The target was the MbcA/ParS/Xre antitoxin family protein of Photobacterium leiognathi.

Target sequence: MYMNIEYTQKNIRELGLDIFGDEVLFQKWLQTPIPALAGKTPNELCNTKDGRIQVWHVLSAIRYGDFS

Starting nanobody, numbered sequentially along its chain: QVQLQQSGGGLVQAGGSLRLSCAASGRTERIVKVGWFRQAPGKEREFVGGILWASGGTTYADSVRGRFTISRDDAKATVYLQMNSLKPEDTAVYYCATLSFDLRSPSSLLRVIWGQGTQVTVSS

The two are predicted to dock like this:
């Protein structure tokens, strides 16, 4: 089983909506330069598999992390 | 624009239970996650657990898993920490904190706001 299924745009959207609960807030987050992404936006990174992996890790840190 | 008011806490014997409350007010629609932390004298603040505001998904530190439960009352915008099977090593000041959107600052989109803390003392 390949990691591609876990890092799809659909799976990122599902995780993001689970975290933020609001389409407007999720879209705002997707459009905001994020320091953990070297100042890039999640939207621009989601166009490649490697970018989606980075976005997934940021979302996972929010979902499961300790605010750090 | 989110304010937190903690309540609960106090003195309890080992094996006992307590429930802490964290009531949020203000722009609560912007809250993403509520976390519980604790700090014992002479130690660094440590994460206890958290709850996603929207979905209710929870996460717990290993030291409290199975003994502590986090829940939310949507109508009261209040998060609870139910602490069961308390041990003397659970003695600490407990803090709730929110991770929430700050839409006024593009460079600090998510902001942490801390509650005032409440003492929990577990005697042997």
């Amino acid at each position: 089983m390949y990691m591609n299924i876990e890092y799809t745009q659909k799976n990122i959207r599902e995780l993001g909506l689970d975290i933020f609960g609001d389409e407007v807030l999720f879209q705002k987050w997707l459009q905001t330069p994020i320091p953990a992404l070297a100042g890039k936006t999640p939207n621009e990174l989601c166009n490649t598999k490697d970018g989606r992996i980075q976005v997934w890790h940021v979302l996972s840190a929010i979902r499961y992390g300790d605010f750090s | 624009q989110v304010q937190l008011q903690q309540s609960g806490g106090g003195l309890v014997q080992a094996g006992g239970s307590l429930r802490l409350s964290c009531a949020a007010s203000g722009r609560t629609e912007r809250i993403v996650k509520v976390g519980w932390f604790r700090q014992a004298p002479g130690k660094e603040r440590e994460f206890v657990g958290g709850i996603l505001w929207a979905s209710g998904g929870t996460t717990y530190a290993d030291s409290v898993r199975g003994r502590f439960t986090i829940s939310r009352d949507d109508a009261k915008a209040t998060v609870y920490l139910q602490m069961n099977s308390l041990k003397p090593e659970d003695t600490a000041v407990y803090y709730c904190a929110t991770l929430s959107f700050d839409l006024r600052s593009p460079s600090s989109l998510l902001r942490v706001i801390w509650g005032q803390g409440t003492q929990v003392t577990v005697s042997s």

All structures and binding outcomes described here were predicted by computation, and none was measured.

## Mutant 1: positions 32 and 35

Two CDR1 substitutions were made, valine 32 to tyrosine and glycine 35 to serine. The valine had packed against the target's Ile19 and Phe20, while the glycine only grazed its Phe67. The pair was predicted to be highly detrimental to binding, and the starting nanobody remained the working design. No reliable pose emerged. Both substitutions added bulk and polarity beside hydrophobic groups, so either could have spoiled the fit.

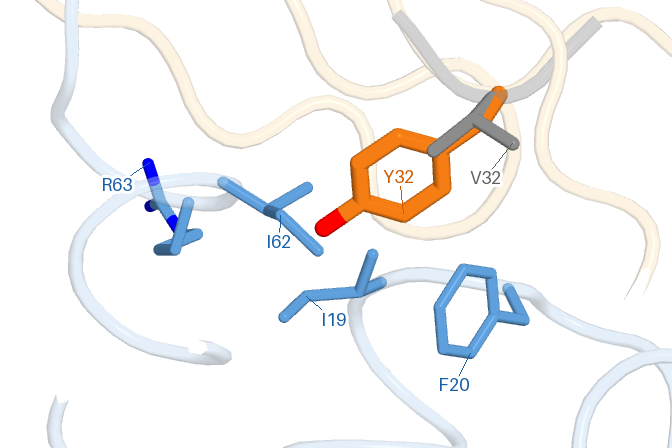
Valine 32 to tyrosine, laid onto the earlier pose near Ile19, Phe20, Ile62 and Arg63, with the old side chain gray, the new one orange and target residues blue. Only one of the repeated predictions is pictured each time, with dashes for its possible hydrogen bonds; the discussion ignores those that don't recur across predictions.

## Mutant 2: position 52

Leucine 52 to valine shortened a CDR2 side chain that lay against the target's Asp18, Ile19 and Arg63. It rendered the binder neither more nor less potent in the prediction and was not kept. Valine still reached Ile19 and Arg63, but no longer Asp18. The binder's Ser55 lost its hydrogen bond to the backbone of Asp18, and its Thr59 lost a hydrogen bond to Arg63 and contact with Tyr64, suggesting that these interactions contributed little.

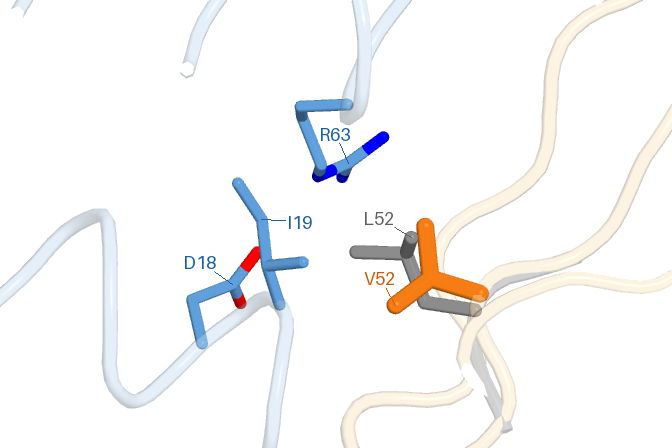
Leucine 52 to valine, with the target's Asp18, Ile19 and Arg63.

## Mutant 3: positions 52 and 101

Leucine 52 to phenylalanine was combined with phenylalanine 101 to leucine. The original leucine touched the target's Asp18, Ile19 and Arg63, and the original phenylalanine, in CDR3, rested on its Phe20, Leu25 and Trp29. Predicted binding was far weaker than that of the working design, which stood. The mutant could not be placed with confidence. Both sites stayed hydrophobic, so shape was the likelier difficulty, though at which site was unclear.

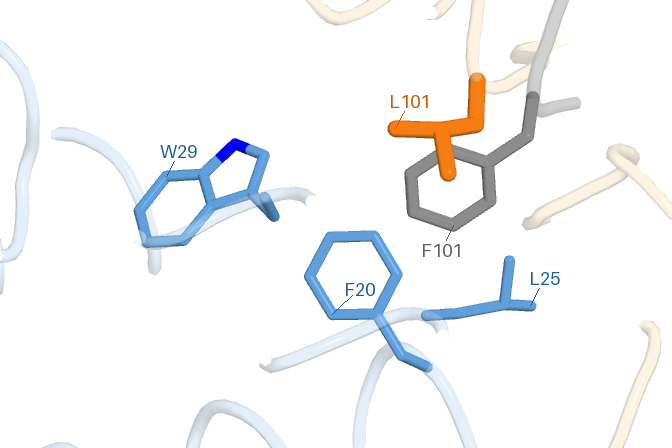
Phenylalanine 101 to leucine, with the target's Phe20, Leu25 and Trp29.

## Mutant 4: position 58

Threonine 58 to alanine trimmed a CDR2 residue that only brushed the target's Arg63. The modelled complex appeared as stable as that of the working design, and threonine was retained. Alanine made no lasting contact with the target; the threonine had probably been too peripheral to matter.

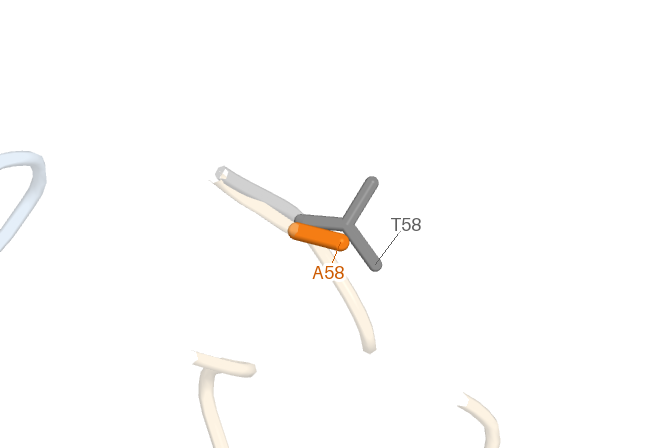
Threonine 58 to alanine, with no target residue close enough to be drawn.

## Mutant 5: position 55

Serine 55 to phenylalanine replaced a CDR2 residue that sat against the target's Asp18 and hydrogen-bonded to both its side chain and its backbone. The mutant was predicted to bind much worse and was discarded. The ring lay on the target's Asp18 and Gly21 without forming hydrogen bonds. Since mutant 2 had lost the backbone bond harmlessly, a bulky nonpolar group beside a carboxylate may have mattered as much as the missing hydroxyl.

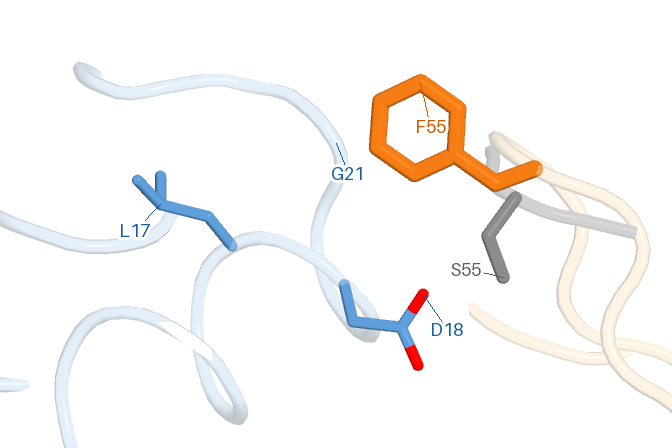
Serine 55 to phenylalanine, with the target's Leu17, Asp18 and Gly21.

## Mutant 6: positions 52 and 101

Leucine 52 to glutamine put an amide where leucine had met the target's Asp18, Ile19 and Arg63. Phenylalanine 101 to tryptophan enlarged the ring facing its Phe20, Leu25 and Trp29. Applied together, they were predicted to be severely detrimental, and neither was kept. The pose was too uncertain to interpret. Polarity against Ile19 and crowding by the indole were both plausible causes.

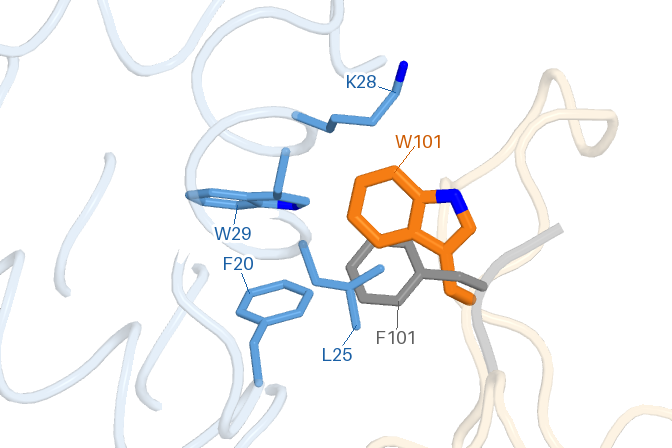
Phenylalanine 101 to tryptophan, with the target's Phe20, Leu25, Lys28 and Trp29.

## Mutant 7: position 33

Lysine 33 to tyrosine altered a CDR1 residue that hydrogen-bonded to the target's backbone at Ile62, Arg63 and Gly65 and leaned on its Phe67. The substitution rendered the binder more potent in the prediction, and the mutant became the working design.

Tyrosine kept the bonds to Arg63 and Gly65 and the contact with Phe67, while adding packing against Ile62, Arg63 and Gly65. The ring probably filled the site more fully while its hydroxyl still satisfied the backbone. Other binder residues adjusted: Phe37 and Phe47 shifted from the target's Phe67 and Asp66 to Gly65 and Tyr64, Arg30 reached Leu25, and Leu52 left Arg63.

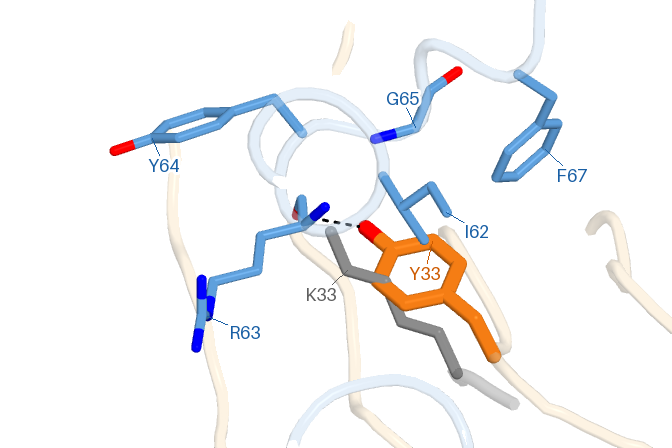
Lysine 33 to tyrosine, with the target's Ile62, Arg63, Tyr64, Gly65 and Phe67.

## Mutant 8: positions 101 and 108

In CDR3, phenylalanine 101 to methionine accompanied serine 108 to glycine. The phenylalanine had covered the target's Phe20, Leu25 and Trp29, and the serine had touched its Lys28. Predicted binding was stronger than that of the working design, and both substitutions were carried forward.

Methionine preserved the hydrophobic contacts and also reached Lys28. Gly108 only skimmed the target's Lys28 and Thr32, but the binder's Ser105 gained a backbone hydrogen bond to Lys28. A pliable, unbranched side chain and a freer backbone may have let the loop settle closer, although their contributions could not be separated.

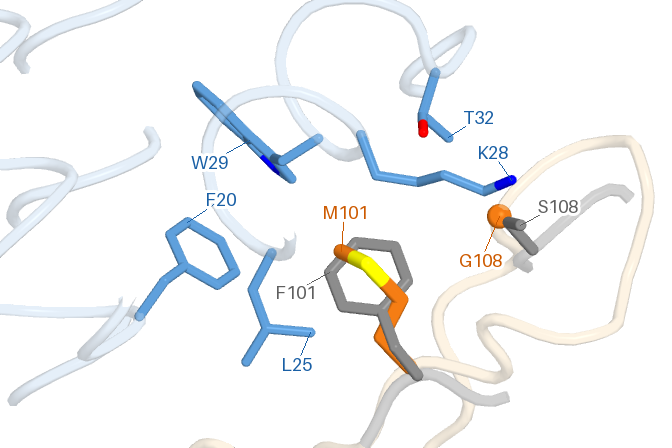
Phenylalanine 101 to methionine and serine 108 to glycine, with the target's Phe20, Leu25, Lys28, Trp29 and Thr32.

## Mutant 9: positions 33 and 105

Tyrosine 33 to leucine removed the ring lodged among the target's Ile62, Arg63, Gly65 and Phe67. Serine 105 to leucine changed the CDR3 residue whose backbone bonded to the target's Lys28. The modelled complex appeared far less stable, and the working design was unchanged. No dependable pose was found. Leucine at 33 could not have supplied the side-chain hydrogen bonds of lysine or tyrosine, but added bulk at 105 might also have interfered.

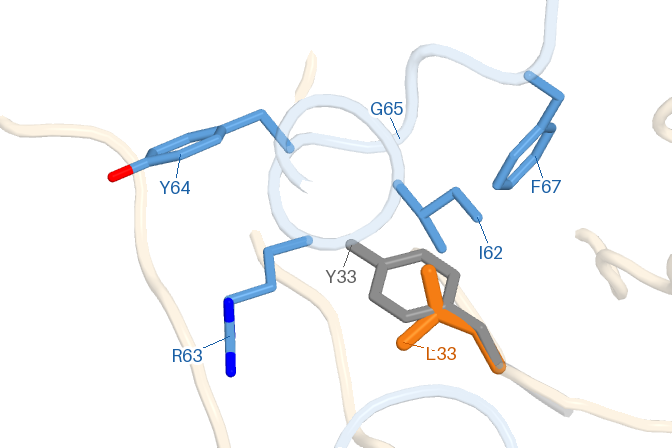
Tyrosine 33 to leucine, laid onto the earlier pose, with the target's Ile62, Arg63, Tyr64, Gly65 and Phe67.

## Mutant 10: positions 33 and 101

Tyrosine 33 to lysine restored the original residue at the target's Ile62–Phe67 segment. Methionine 101 to arginine introduced a charge where methionine had contacted the target's Phe20, Leu25, Lys28 and Trp29. The mutant was predicted to bind much worse and was set aside.

Lys33 resumed its earlier backbone bonds, but Arg101 touched only Leu25. The binder's Arg30 also lost Leu25 and a salt bridge it had acquired with the target's Asp22. A cation was probably ill suited to a hydrophobic patch bordered by lysine, though the reversion may have shared the cost.

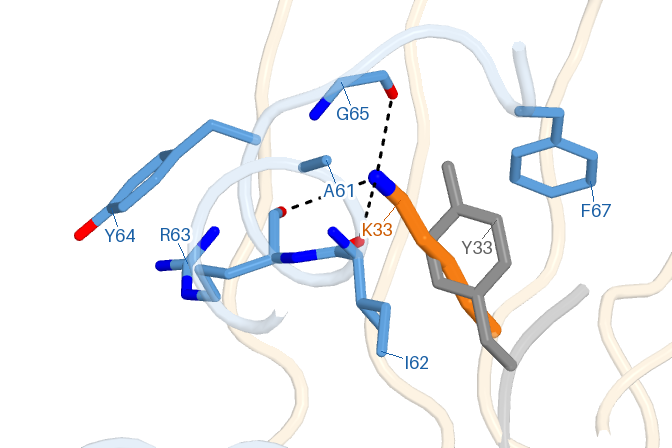
Tyrosine 33 to lysine, with the target's Ala61 through Gly65 and Phe67.

## Mutant 11: positions 99 and 108

Leucine 99 to isoleucine and glycine 108 to leucine both lay in CDR3. The leucine now bridged the target's Ile62 and Phe67, while the glycine passed lightly over its Lys28 and Thr32. The combination was predicted to be strongly detrimental and was dropped.

Ile99 held only Phe67, Leu108 pressed on Lys28, and the binder's Tyr33 lost its hold on the target's Arg63. Renewed hydrogen bonds from the binder's Ser55 and Thr59 to Asp18 and Arg63 did not compensate. Altered branching at 99 or bulk at 108 may have disturbed the seating of the loop.

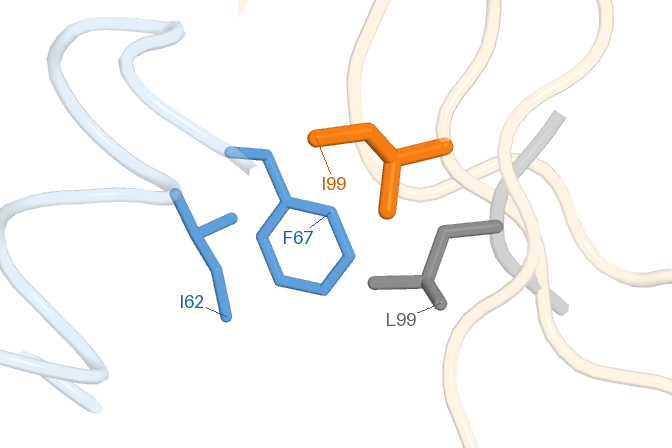
Leucine 99 to isoleucine, with the target's Ile62 and Phe67.

## Mutant 12: positions 33 and 101

Tyrosine 33 to methionine was paired with methionine 101 to tryptophan. The outgoing residues had engaged the target's Ile62–Phe67 segment and its Phe20, Leu25, Lys28 and Trp29, respectively. The pair rendered the binder far less potent in the prediction and was not adopted. The pose shifted, leaving Met33 on Phe67 alone and Trp101 on Leu25 alone. Methionine lacked a donor for the target's backbone, and tryptophan may have been too large for its site.

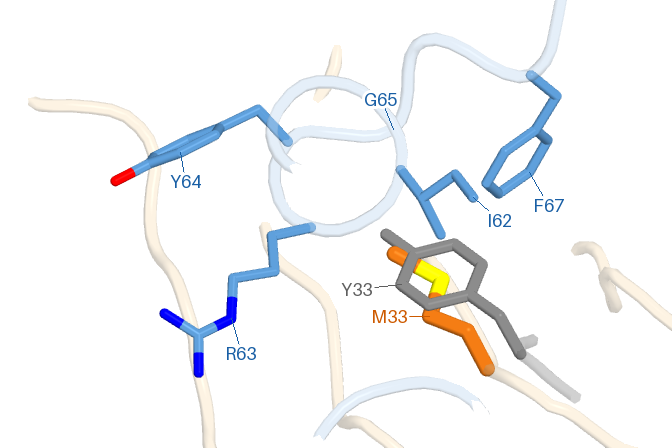
Tyrosine 33 to methionine, with the target's Ile62, Arg63, Tyr64, Gly65 and Phe67.

## Mutant 13: positions 33 and 112

Tyrosine 33 to lysine again withdrew the ring from the target's Ile62–Phe67 segment, while valine 112 to threonine added a hydroxyl to a CDR3 residue resting on Phe67. Predicted binding was on par with that of the working design, which was retained.

Lysine bonded to the backbone of Ile62, Arg63 and Gly65, and threonine, shaped much like valine, stayed on Phe67. The contacts did not explain why giving up tyrosine cost nothing evident here. The result did suggest that arginine at 101 had been the larger burden in mutant 10.

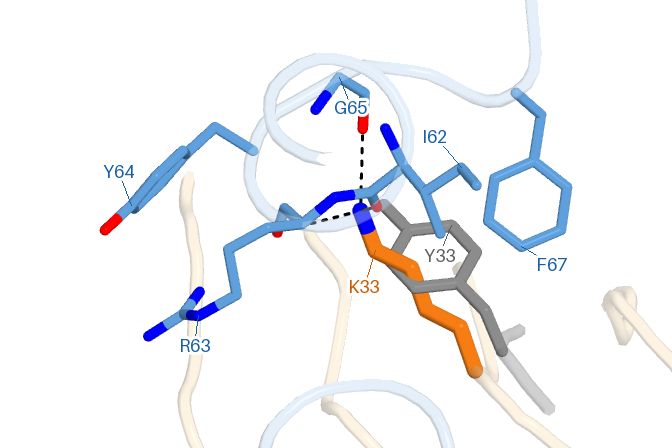
Tyrosine 33 to lysine, with the target's Ile62, Arg63, Tyr64, Gly65 and Phe67.

## Mutant 14: position 99

Leucine 99 to aspartate replaced the side chain packed against the target's Ile62 and Phe67. The modelled complex appeared much less stable, and leucine was kept. No credible pose remained. Burying a carboxylate against nonpolar groups would strip away its water without offering a partner, a likely explanation for the loss.

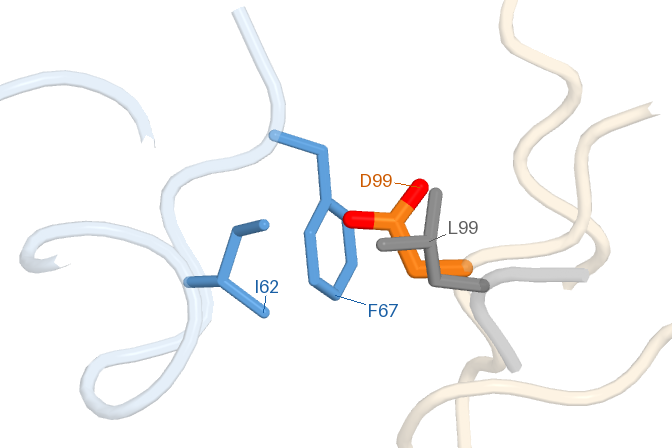
Leucine 99 to aspartate, laid onto the earlier pose, with the target's Ile62 and Phe67.

## Mutant 15: positions 52 and 99

Leucine 52 to proline and leucine 99 to tyrosine changed residues that touched the target's Asp18 and Ile19, and its Ile62 and Phe67, respectively. The mutant was predicted to bind far worse and was not pursued. Its placement was uncertain. Proline could have distorted CDR2, or tyrosine could have overfilled the space beside Phe67.

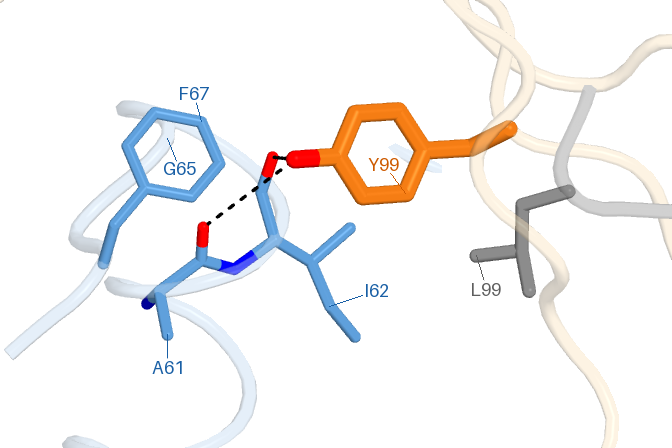
Leucine 99 to tyrosine, with the target's Ala61, Ile62, Gly65 and Phe67.

## Mutant 16: positions 33 and 52

Tyrosine 33 to arginine, facing the target's Ile62–Phe67 segment, was combined with leucine 52 to tyrosine, facing its Asp18 and Ile19. These were predicted to be highly detrimental, and the working design stood. No trustworthy contacts could be read. Arginine can donate hydrogen bonds, but its broad tip may not have fitted where lysine had. Alternatively, position 52 may have lacked room for a ring, consistent with mutant 3.

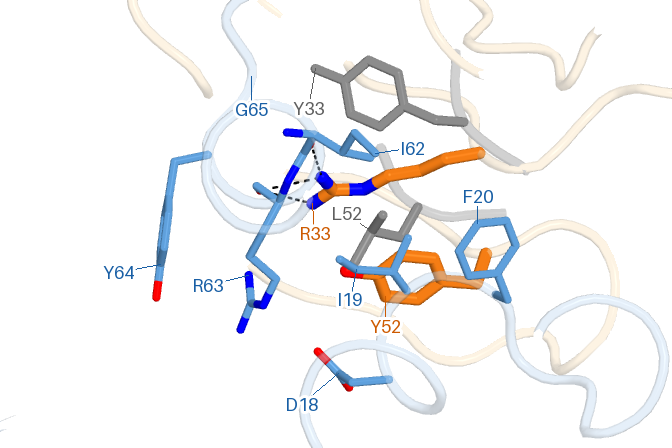
Tyrosine 33 to arginine and leucine 52 to tyrosine, with the target's Asp18 through Phe20 and Ile62 through Gly65.

## Mutant 17: positions 30 and 103

Arginine 30 to glycine removed a CDR1 side chain that formed a salt bridge with the target's Asp22 and touched its Leu25. Leucine 103 to proline replaced a CDR3 residue lying on Leu25 and Lys28. The pair rendered the binder more potent in the prediction, and both were kept.

Gly30 made no persistent contact, so the salt bridge was apparently dispensable. The backbones of the binder's Pro103 and Asp102 now hydrogen-bonded to the target's Lys28, while its Leu110 reached Phe20 and its Phe37 regained Phe67. Proline may have held CDR3 in a favorable conformation, but neither substitution was examined alone.

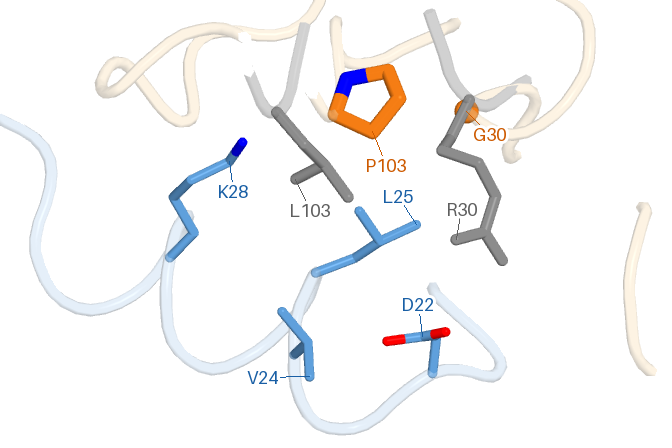
Leucine 103 to proline and arginine 30 to glycine, with the target's Asp22, Val24, Leu25 and Lys28.

## The final design and the target's preferences

Mutant 17 was the best design overall, with a confidently modelled interface and far stronger predicted binding than the starting nanobody. It differed from the start in carrying Gly30, Tyr33, Met101, Pro103 and Gly108.

Final sequence: QVQLQQSGGGLVQAGGSLRLSCAASGRTEGIVYVGWFRQAPGKEREFVGGILWASGGTTYADSVRGRFTISRDDAKATVYLQMNSLKPEDTAVYYCATLSMDPRSPSGLLRVIWGQGTQVTVSS

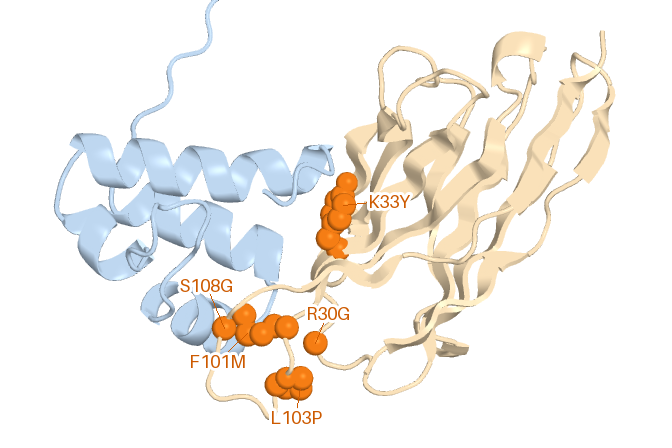
The final complex, with the target pale blue, the binder pale orange and side chains that differ from the start as orange spheres.

At the target's Ile62–Phe67 segment, the predictions favored a side chain at binder position 33 that could both pack and donate hydrogen bonds to the backbone. Tyrosine improved on lysine in the direct comparison, though lysine remained serviceable. Leucine at 99 covered Ile62 and Phe67, supported by the binder's Phe37 and by valine, or apparently threonine, at 112.

Across the target's Ile19, Phe20, Leu25 and Trp29, they favored hydrophobic residues of moderate size: valine at 32, leucine or valine at 52, methionine or phenylalanine at 101, and leucine at 110. The target's Lys28 and Thr32 were engaged by the backbone of a CDR3 containing Pro103 and Gly108.

The clearest features to avoid were a negative charge at 99 and a bulky ring at 55. On the weaker evidence of paired substitutions, the predictions also disfavored rings at 32, 52 and 99, arginine or tryptophan at 101, leucine, methionine or arginine at 33, and added bulk at 105 or 108.